# Mutating a minibinder against a CheW-like domain

The target is a CheW-like domain-containing protein from Gemmatimonadota.

Target sequence: MGESGGARVVVCRVGGNRFALPVVAVREVVTSGIKARIPGAPAAVTGVVNLRGTLLTVISGAVLVGGAEPGLGGWLVVLAAFEGRVGIEVEEVEDIQIAEASEGVALLDVESLIRPLLAVGAAKG

Starting binder: DEELDIVDFVKDEEELEILLSNLYWALTIIAAAAGLNEEEREEYRKKIKKALEKFKKWIKEEKKRRR

Predicted complex (target, then binder):
């Protein structure tokens, strides 16, 4: 039983909703910075920030979990994928929990969602 | 209330390609989180690629206009 006694997750709050991210999918959590807007981007893409010299695309956590509009930010959860170039903006980051303790909170397994999509780029012909 | 200007924010062609790649994957994460099936995801990816090509052209043209 030592190899998986429960996945550890970071619970994030966006408006009245919460979701969880696997800890391994999170590179770091920082305060949100000033963003450059992207003309014509859908509501879920709130902008681009410069984090220590690297361009990072910001996704609204609120819209990602089904909200109609971006919520208030405050924190940016930088994903481990893409060398930290994509982040999810959330209102609050709660403590790390074991997945079973966060029942009723939707798990957003970004790594599993991203992996198949990366392969499709080659198949698009 | 200050907002960075995306045209000035992207310094060169390499940064533009990184931005486009990051936008592509951010949008695909959104589609996957929305529960789109395989067919819907493929159609969405085609729309994303078209939009990103237009955005790429717009940034390049705007940079030339400002120089």
């Amino acid at each position: 039983m030592g190899e998986s006694g429960g996945a550890r997750v970071v619970v994030c709050r966006v408006g009245g909703n919460r979701f969880a991210l696997p800890v391994v999918a999170v590179r770091e959590v920082v305060t949100s910075g000033i963003k450059a807007r992207i003309p014509g981007a859908p509501a879920a893409v709130t902008g681009v920030v410069n984090l220590r010299g690297t361009l990072l695309t910001v996704i609204s956590g609120a819209v990602l979990v089904g909200g109609a509009e971006p919520g208030l930010g405050g924190w940016l959860v930088v994903l481990a994928a893409f060398e930290g170039r994509v982040g999810i903006e959330v209102e609050e980051v709660e403590d790390i929990q074991i997945a079973e303790a966060s029942e009723g909170v939707a798990l957003l397994d970004v790594e599993s969602l991203i992996r198949p999509l990366l392969a499709v780029g080659a198949a698009k012909g | 209330d200050e907002e960075l200007d995306i045209v000035d924010f992207v310094k060169d062609e390499e940064e533009l390609e990184i931005l486009l790649s990051n936008l592509y994957w951010a949008l695909t994460i959104i589609a996957a989180a929305a529960g789109l099936n395989e067919e819907e995801r493929e159609e969405y990816r085609k729309k994303i690629k078209k939009a990103l090509e237009k955005f790429k052209k717009w940034i390049k043209e705007e940079k030339k206009r400002r120089r």

All structures and outcomes here are computed predictions, and none has been tested in the lab.

## The N-terminal loop and first helix

The first variant changes the binder's E to F at position 2 and L to Y at position 19. E2, in the N-terminal loop, has no steady contact, while L19, in the first helix, rests on the target's V48. The pair is predicted to be deleterious, and the starting design remains the current lead. The model cannot place this binder confidently, so there are no contacts to explain why.

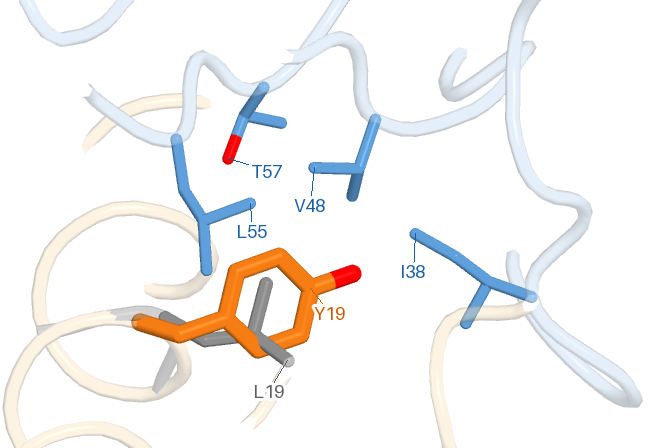
L to Y at position 19 near target I38, V48, L55 and T57, with the old side chain gray, the new one orange and the target's residues blue. Only one of the repeated predictions is pictured each time, with dashes for its possible hydrogen bonds; the text goes by what most predictions agree on, which may be fewer bonds.

Next comes L to M at position 4, where the loop's leucine lies against target K35 and A36. The change is neutral in silico and is not kept. Methionine touches target I34 instead, apparently an even trade.

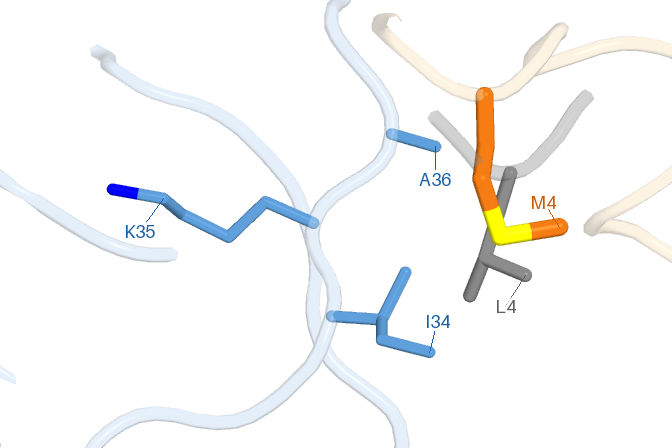
L to M at position 4, beside target I34, K35 and A36.

In the first helix, W to Y at position 25 is paired with I to L at position 29. W25 contacts target F82 and L118, and I29 contacts target I59 and I114. The variant ranks about level with the current lead, which stays. Y25 meets target F82 and L117, L29 meets L113 and I114, and the binder's N22 loses a backbone hydrogen bond to the target. These greasy side chains seem mostly to exchange partners.

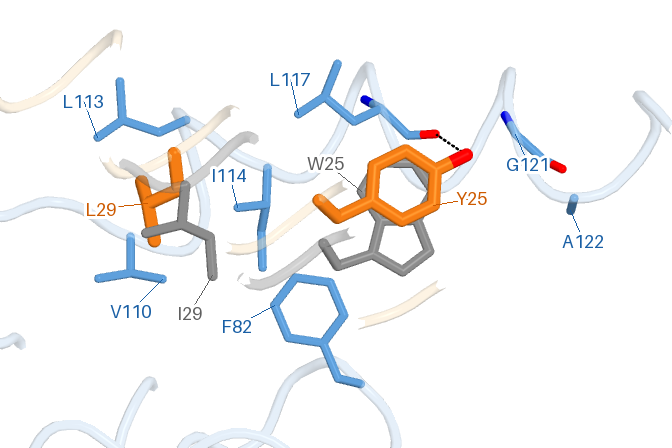
W to Y at position 25 and I to L at position 29, among target F82, L113, I114 and L117.

I to L at position 29 returns, now with I to E at position 18, where isoleucine only grazes target R85. The calculation favors this pair, and it becomes the current lead. E18 forms a salt bridge with R85, while L29 leaves target I59 and I114 for L113. Pairing opposite charges is a plausible source of the gain, though neither mutation is tested alone.

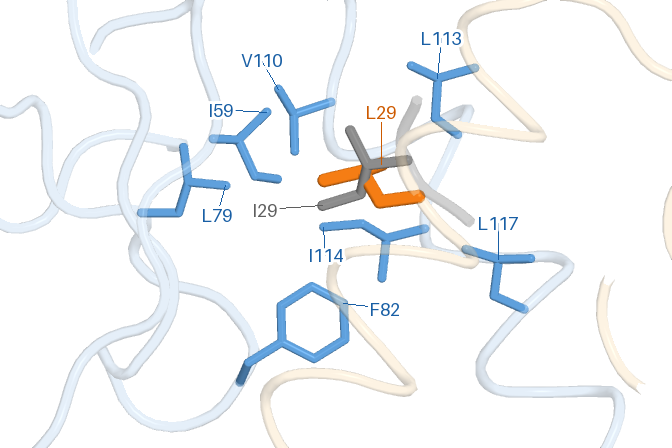
I to L at position 29, with target I59, L113 and I114.

## Around target L55 and T57

N to S at position 22 alters a first-helix residue that hydrogen-bonds to the backbone of target L55 and leans on R85. It outperforms the current lead in silico and is carried forward. Serine hydrogen-bonds to the side chain of target T57 and the backbones of T57 and R85. Its short hydroxyl group probably fits these polar atoms better than the longer amide does.

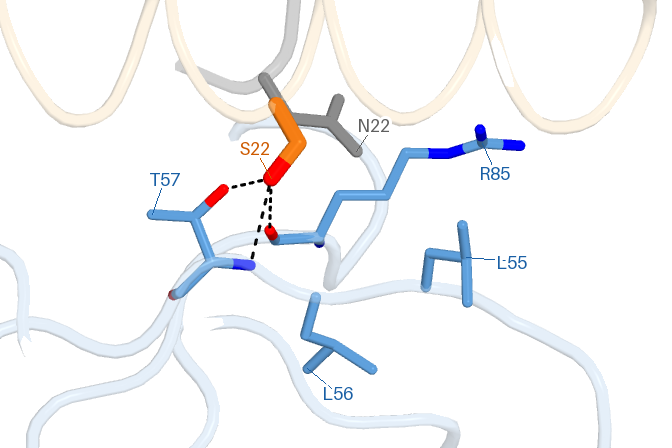
N to S at position 22, beside target L55, T57 and R85.

Back in the loop, F to L at position 9 replaces a ring that spreads over target A36, V48, V49, N50 and L55. This is predicted to be beneficial, and leucine stays. It touches only V48 and L55, and the binder's S22 rests on target R85 but loses its backbone hydrogen bonds in this model. The contacts do not explain the gain.

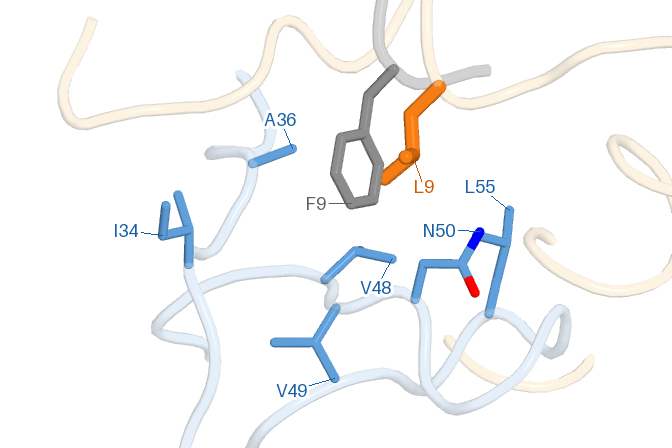
F to L at position 9, near target A36, V48, N50 and L55.

The next variant combines I to T at position 6, L to M at position 9 and L to N at position 19. All of the old residues touch target V48, with I6 also on A36 and L9 on L55. It ranks far worse and is dropped. No reliable pose emerges, but putting polar groups at 6 and 19 may undermine a hydrophobic cluster around V48.

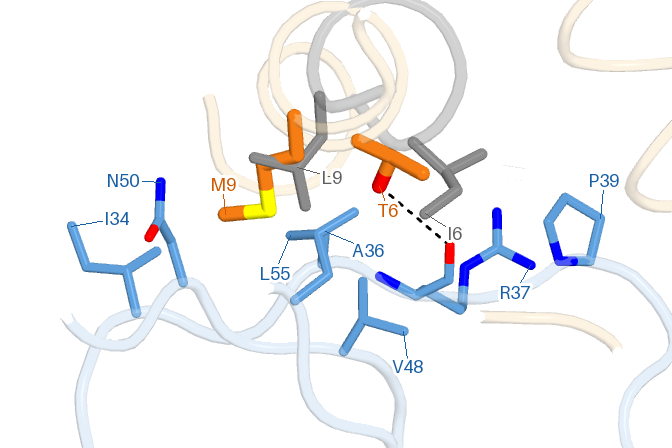
I to T at position 6 and L to M at position 9, near target A36, V48 and L55.

## Along the target loop from I34 to V45

L to M at position 4 now joins L to Y at position 23 and W to Y at position 58. L4 touches target I34 and A36, with a backbone-to-backbone hydrogen bond to K35. L23 contacts target I38 and T57, and W58, in the second helix, sits on target P39.

The trio ranks better and becomes the current lead. M4 and Y58 preserve the old contacts, while Y23 covers target I38, A41 and V45 and adds a hydrogen bond, involving the backbone, with T57. That makes tyrosine the likeliest contributor, although its effect is not isolated.

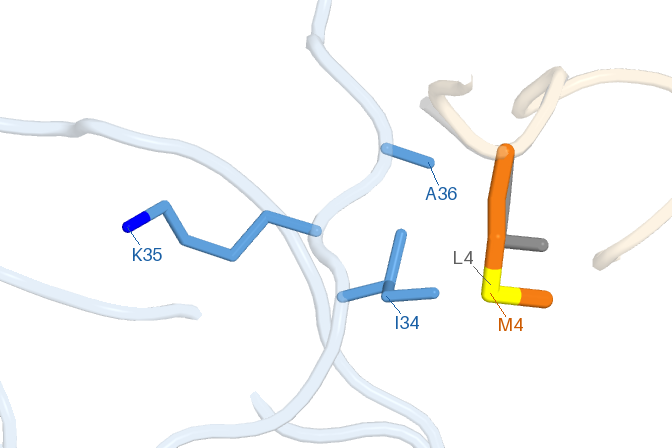
L to M at position 4, alongside target I34, K35 and A36.

V to F at position 10 enlarges a loop residue that only brushes target L55. The calculation disfavors it, so valine stays. The ring makes no better contact, and the binder's E15 and L19 both come away from L55, suggesting that the bulk disturbs its neighbors.

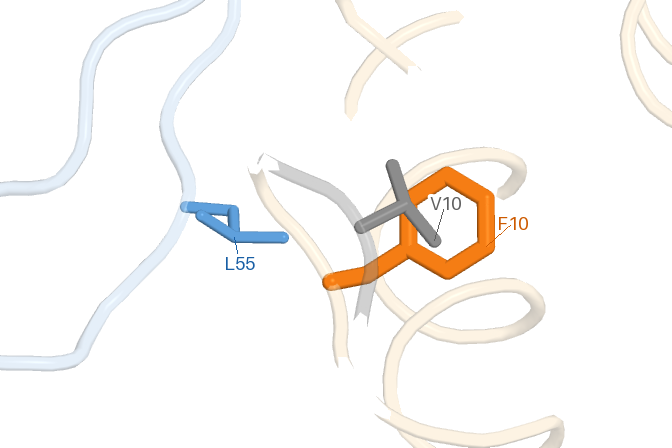
V to F at position 10, near target L55.

D to K at position 5 comes with Y to W at position 23. The loop's D5 scarcely reaches target A36, while Y23 has its hydrophobic contacts and its bond to target T57. This variant underperforms badly in silico and is discarded. K5 remains peripheral, and W23 keeps the packing but not the hydrogen bond. The binder's M4 also loses its bond to target K35, and either loss could matter.

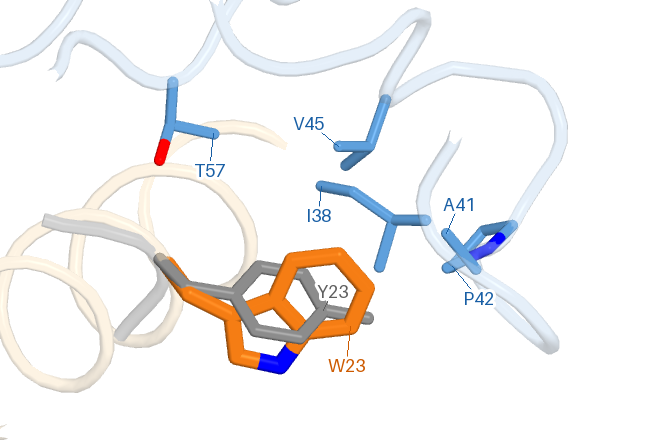
Y to W at position 23, among target I38, A41, V45 and T57.

## The target's helices

Another variant combines I to V at position 6, T to I at position 28 and E to K at position 42. I6 touches target A36 and V48, T28 in the first helix touches target L117, and E42 in the second has no stable partner. The result is predicted to be neutral, and the current lead stands. I28 and K42 gain no partners, while the binder's V6 and L9 both lose target V48, at no evident net cost.

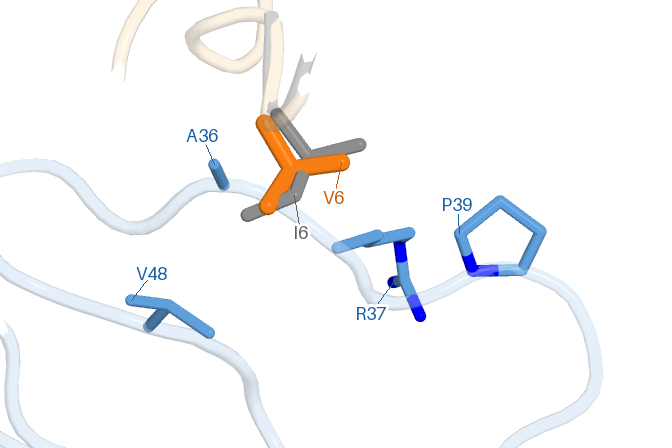
I to V at position 6, near target A36 and V48.

T to I at position 28 is then tried with A to G at position 31 and R to A at position 41. T28 and the second helix's R41 both rest on target L117, while A31 has no regular contact. This combination is favored by the calculation and takes over as the current lead.

I28 now spans target I114, L117 and L118, while G31 and A41 just skim L117. The binder's L29 and I30 also reach target L64 and V63, respectively. Trimming the side chains at 31 and 41 may let isoleucine settle into this hydrophobic surface, which would explain why it gained no partners in the previous variant.

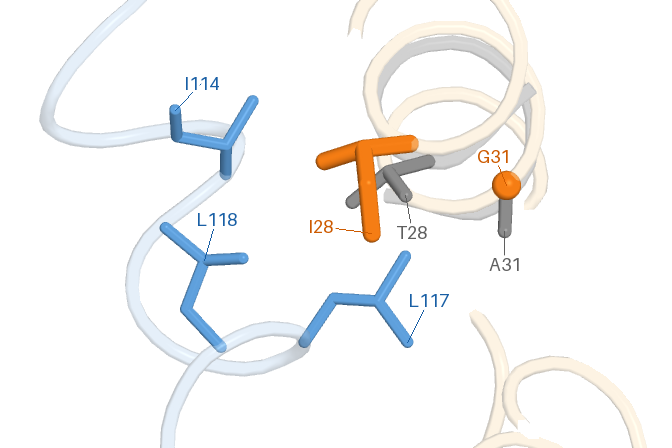
T to I at position 28 and A to G at position 31, facing target I114, L117 and L118.

I to W at position 30 replaces a first-helix side chain nestled against target A44, I59 and V63. It ranks worse and is not adopted. Tryptophan keeps A44 but exchanges I59 and V63 for P42 and L64, so it may be too large for isoleucine's spot.

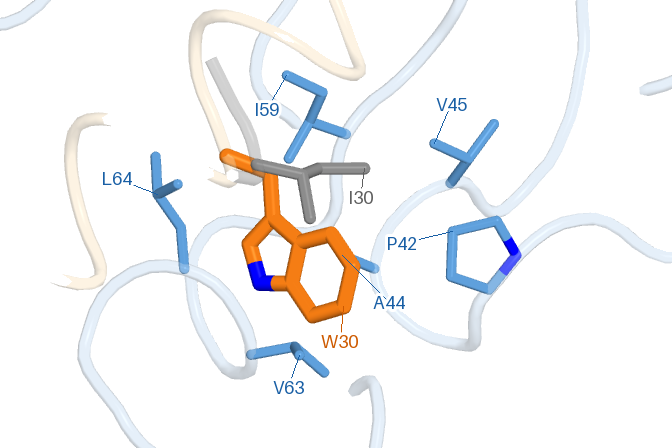
I to W at position 30, among target P42, A44, I59, V63 and L64.

A to L at position 32 lengthens a nearby residue that touches target L113 and I114. The mutation is predicted to be deleterious, and alanine stays. Leucine keeps the same partners, but the binder's I28 loses target I114, L117 and L118. The larger side chain probably props the helices apart.

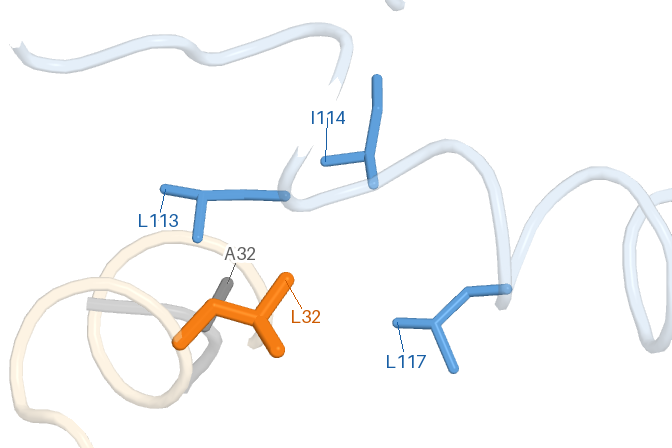
A to L at position 32, against target L113, I114 and L117.

## The first helix and the target's strands

Next are E to V at position 15, S to V at position 22 and E to D at position 38. E15 lies on target L55, S22 again hydrogen-bonds to target T57 and R85, and E38, in the second helix, grazes target K124. The calculation strongly disfavors the set, leaving the current lead in place. V15 hardly reaches L55 and D38 has no steady partner. V22 touches T57 and R85 without a hydroxyl to bond with, and the binder's Y23 also loses its bond to T57. These polar losses are a likely cost.

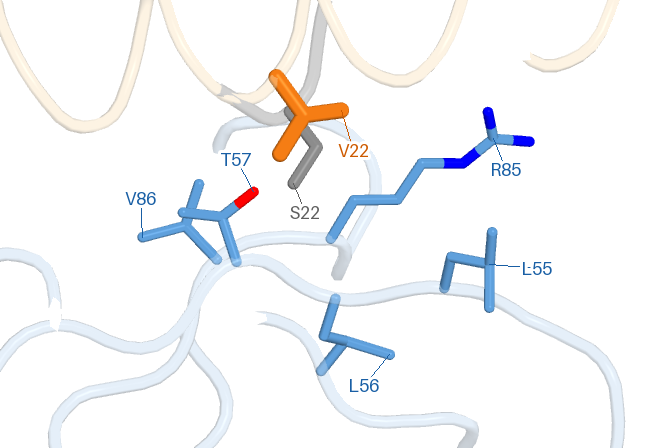
S to V at position 22, beside target T57 and R85.

I to R at position 6 is paired with L to M at position 19. I6 contacts target A36 and V48, and L19 contacts V48 and L55. The variant ranks far worse and is set aside. M19 keeps its partners and adds target T57, but R6 leaves V48 and only brushes A36, and the binder's M4 loses its bond to target K35. A charge in the hydrophobic cluster may loosen the loop.

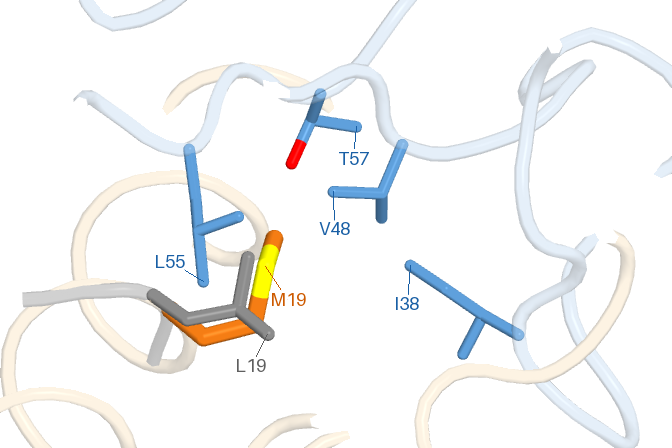
L to M at position 19, near target V48, L55 and T57.

S to R at position 22 accompanies L to I at position 27, changing the serine bonded to target T57 and R85 and a leucine on target P42. Together they are predicted to be strongly deleterious, and neither is kept. I27 still touches P42. R22 bonds to the backbone of target F82 and forms a salt bridge with E83, but it sits near the like-charged R85, and neither it nor the binder's Y23 bonds to T57. The new interactions apparently fail to compensate.

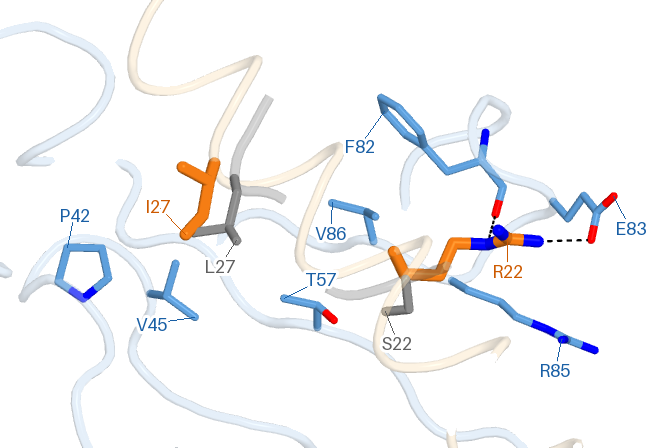
S to R at position 22 and L to I at position 27, with target P42, T57, F82, E83 and R85.

Y to V at position 23 removes the ring that covers target I38 and A41 at a position hydrogen-bonded to T57. Valine underperforms in silico, so tyrosine remains. Only the I38 contact survives, which suggests that tyrosine's reach and hydrogen bond are worth having.

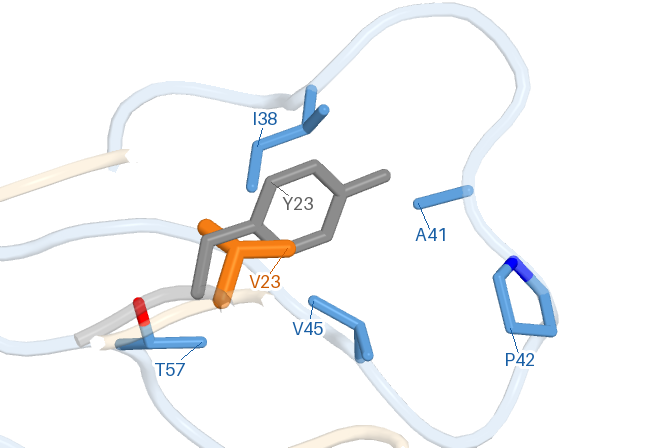
Y to V at position 23, near target I38, A41 and T57.

L to P at position 19 comes with A to W at position 33, both in the first helix. L19 sits on target V48 and L55, and A33 on target L64. The pair ranks far below the current lead. The binder shifts its pose, with P19 making no steady contact and W33 landing on target V45, T57 and L118. Proline may distort the helix, and tryptophan may not fit where alanine did.

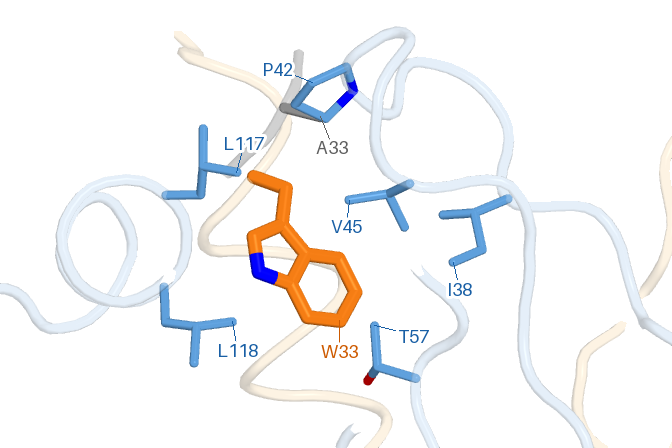
A to W at position 33, with the old binder laid onto the new pose, near target V45, T57 and L118.

## What this target wants

The best design is the variant that introduced I28, G31 and A41. It also carries M4, L9, E18, S22, Y23, L29 and Y58 from earlier leads. It ranks far better than the start, and its interface is predicted with confidence.

Final binder: DEEMDIVDLVKDEEELEELLSSYYWALILIGAAAGLNEEEAEEYRKKIKKALEKFKKYIKEEKKRRR

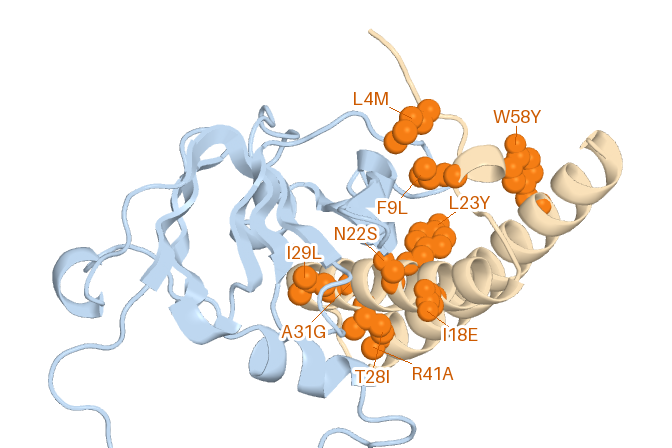
The final complex, with the target pale blue, the binder pale orange and side chains that differ from the start as orange spheres.

The predictions favor a largely hydrophobic first helix with well-matched side chain sizes. The binder's W25, I28, L29 and I30 cover target F82, I59 and the helical residues V63, L64, I114, L117 and L118, with small alanines at 32 and 33. Medium aliphatic residues at binder positions 6, 9 and 19 suit target A36, V48 and L55, while M4 pairs its backbone with target K35. From the second helix, F55 and Y58 rest on target P39.

At the polar part of the site, the calculation prefers glutamate at 18 opposite target R85, a small hydrogen-bonding serine at 22, and tyrosine at 23 for both packing and a bond to target T57.

It disfavors added bulk at binder positions 10, 30 and 32, and valine at 23. Polar or charged residues at 6, replacements for L19 or S22, and tryptophan at 23 or 33 also look risky, though these were tried only alongside other mutations.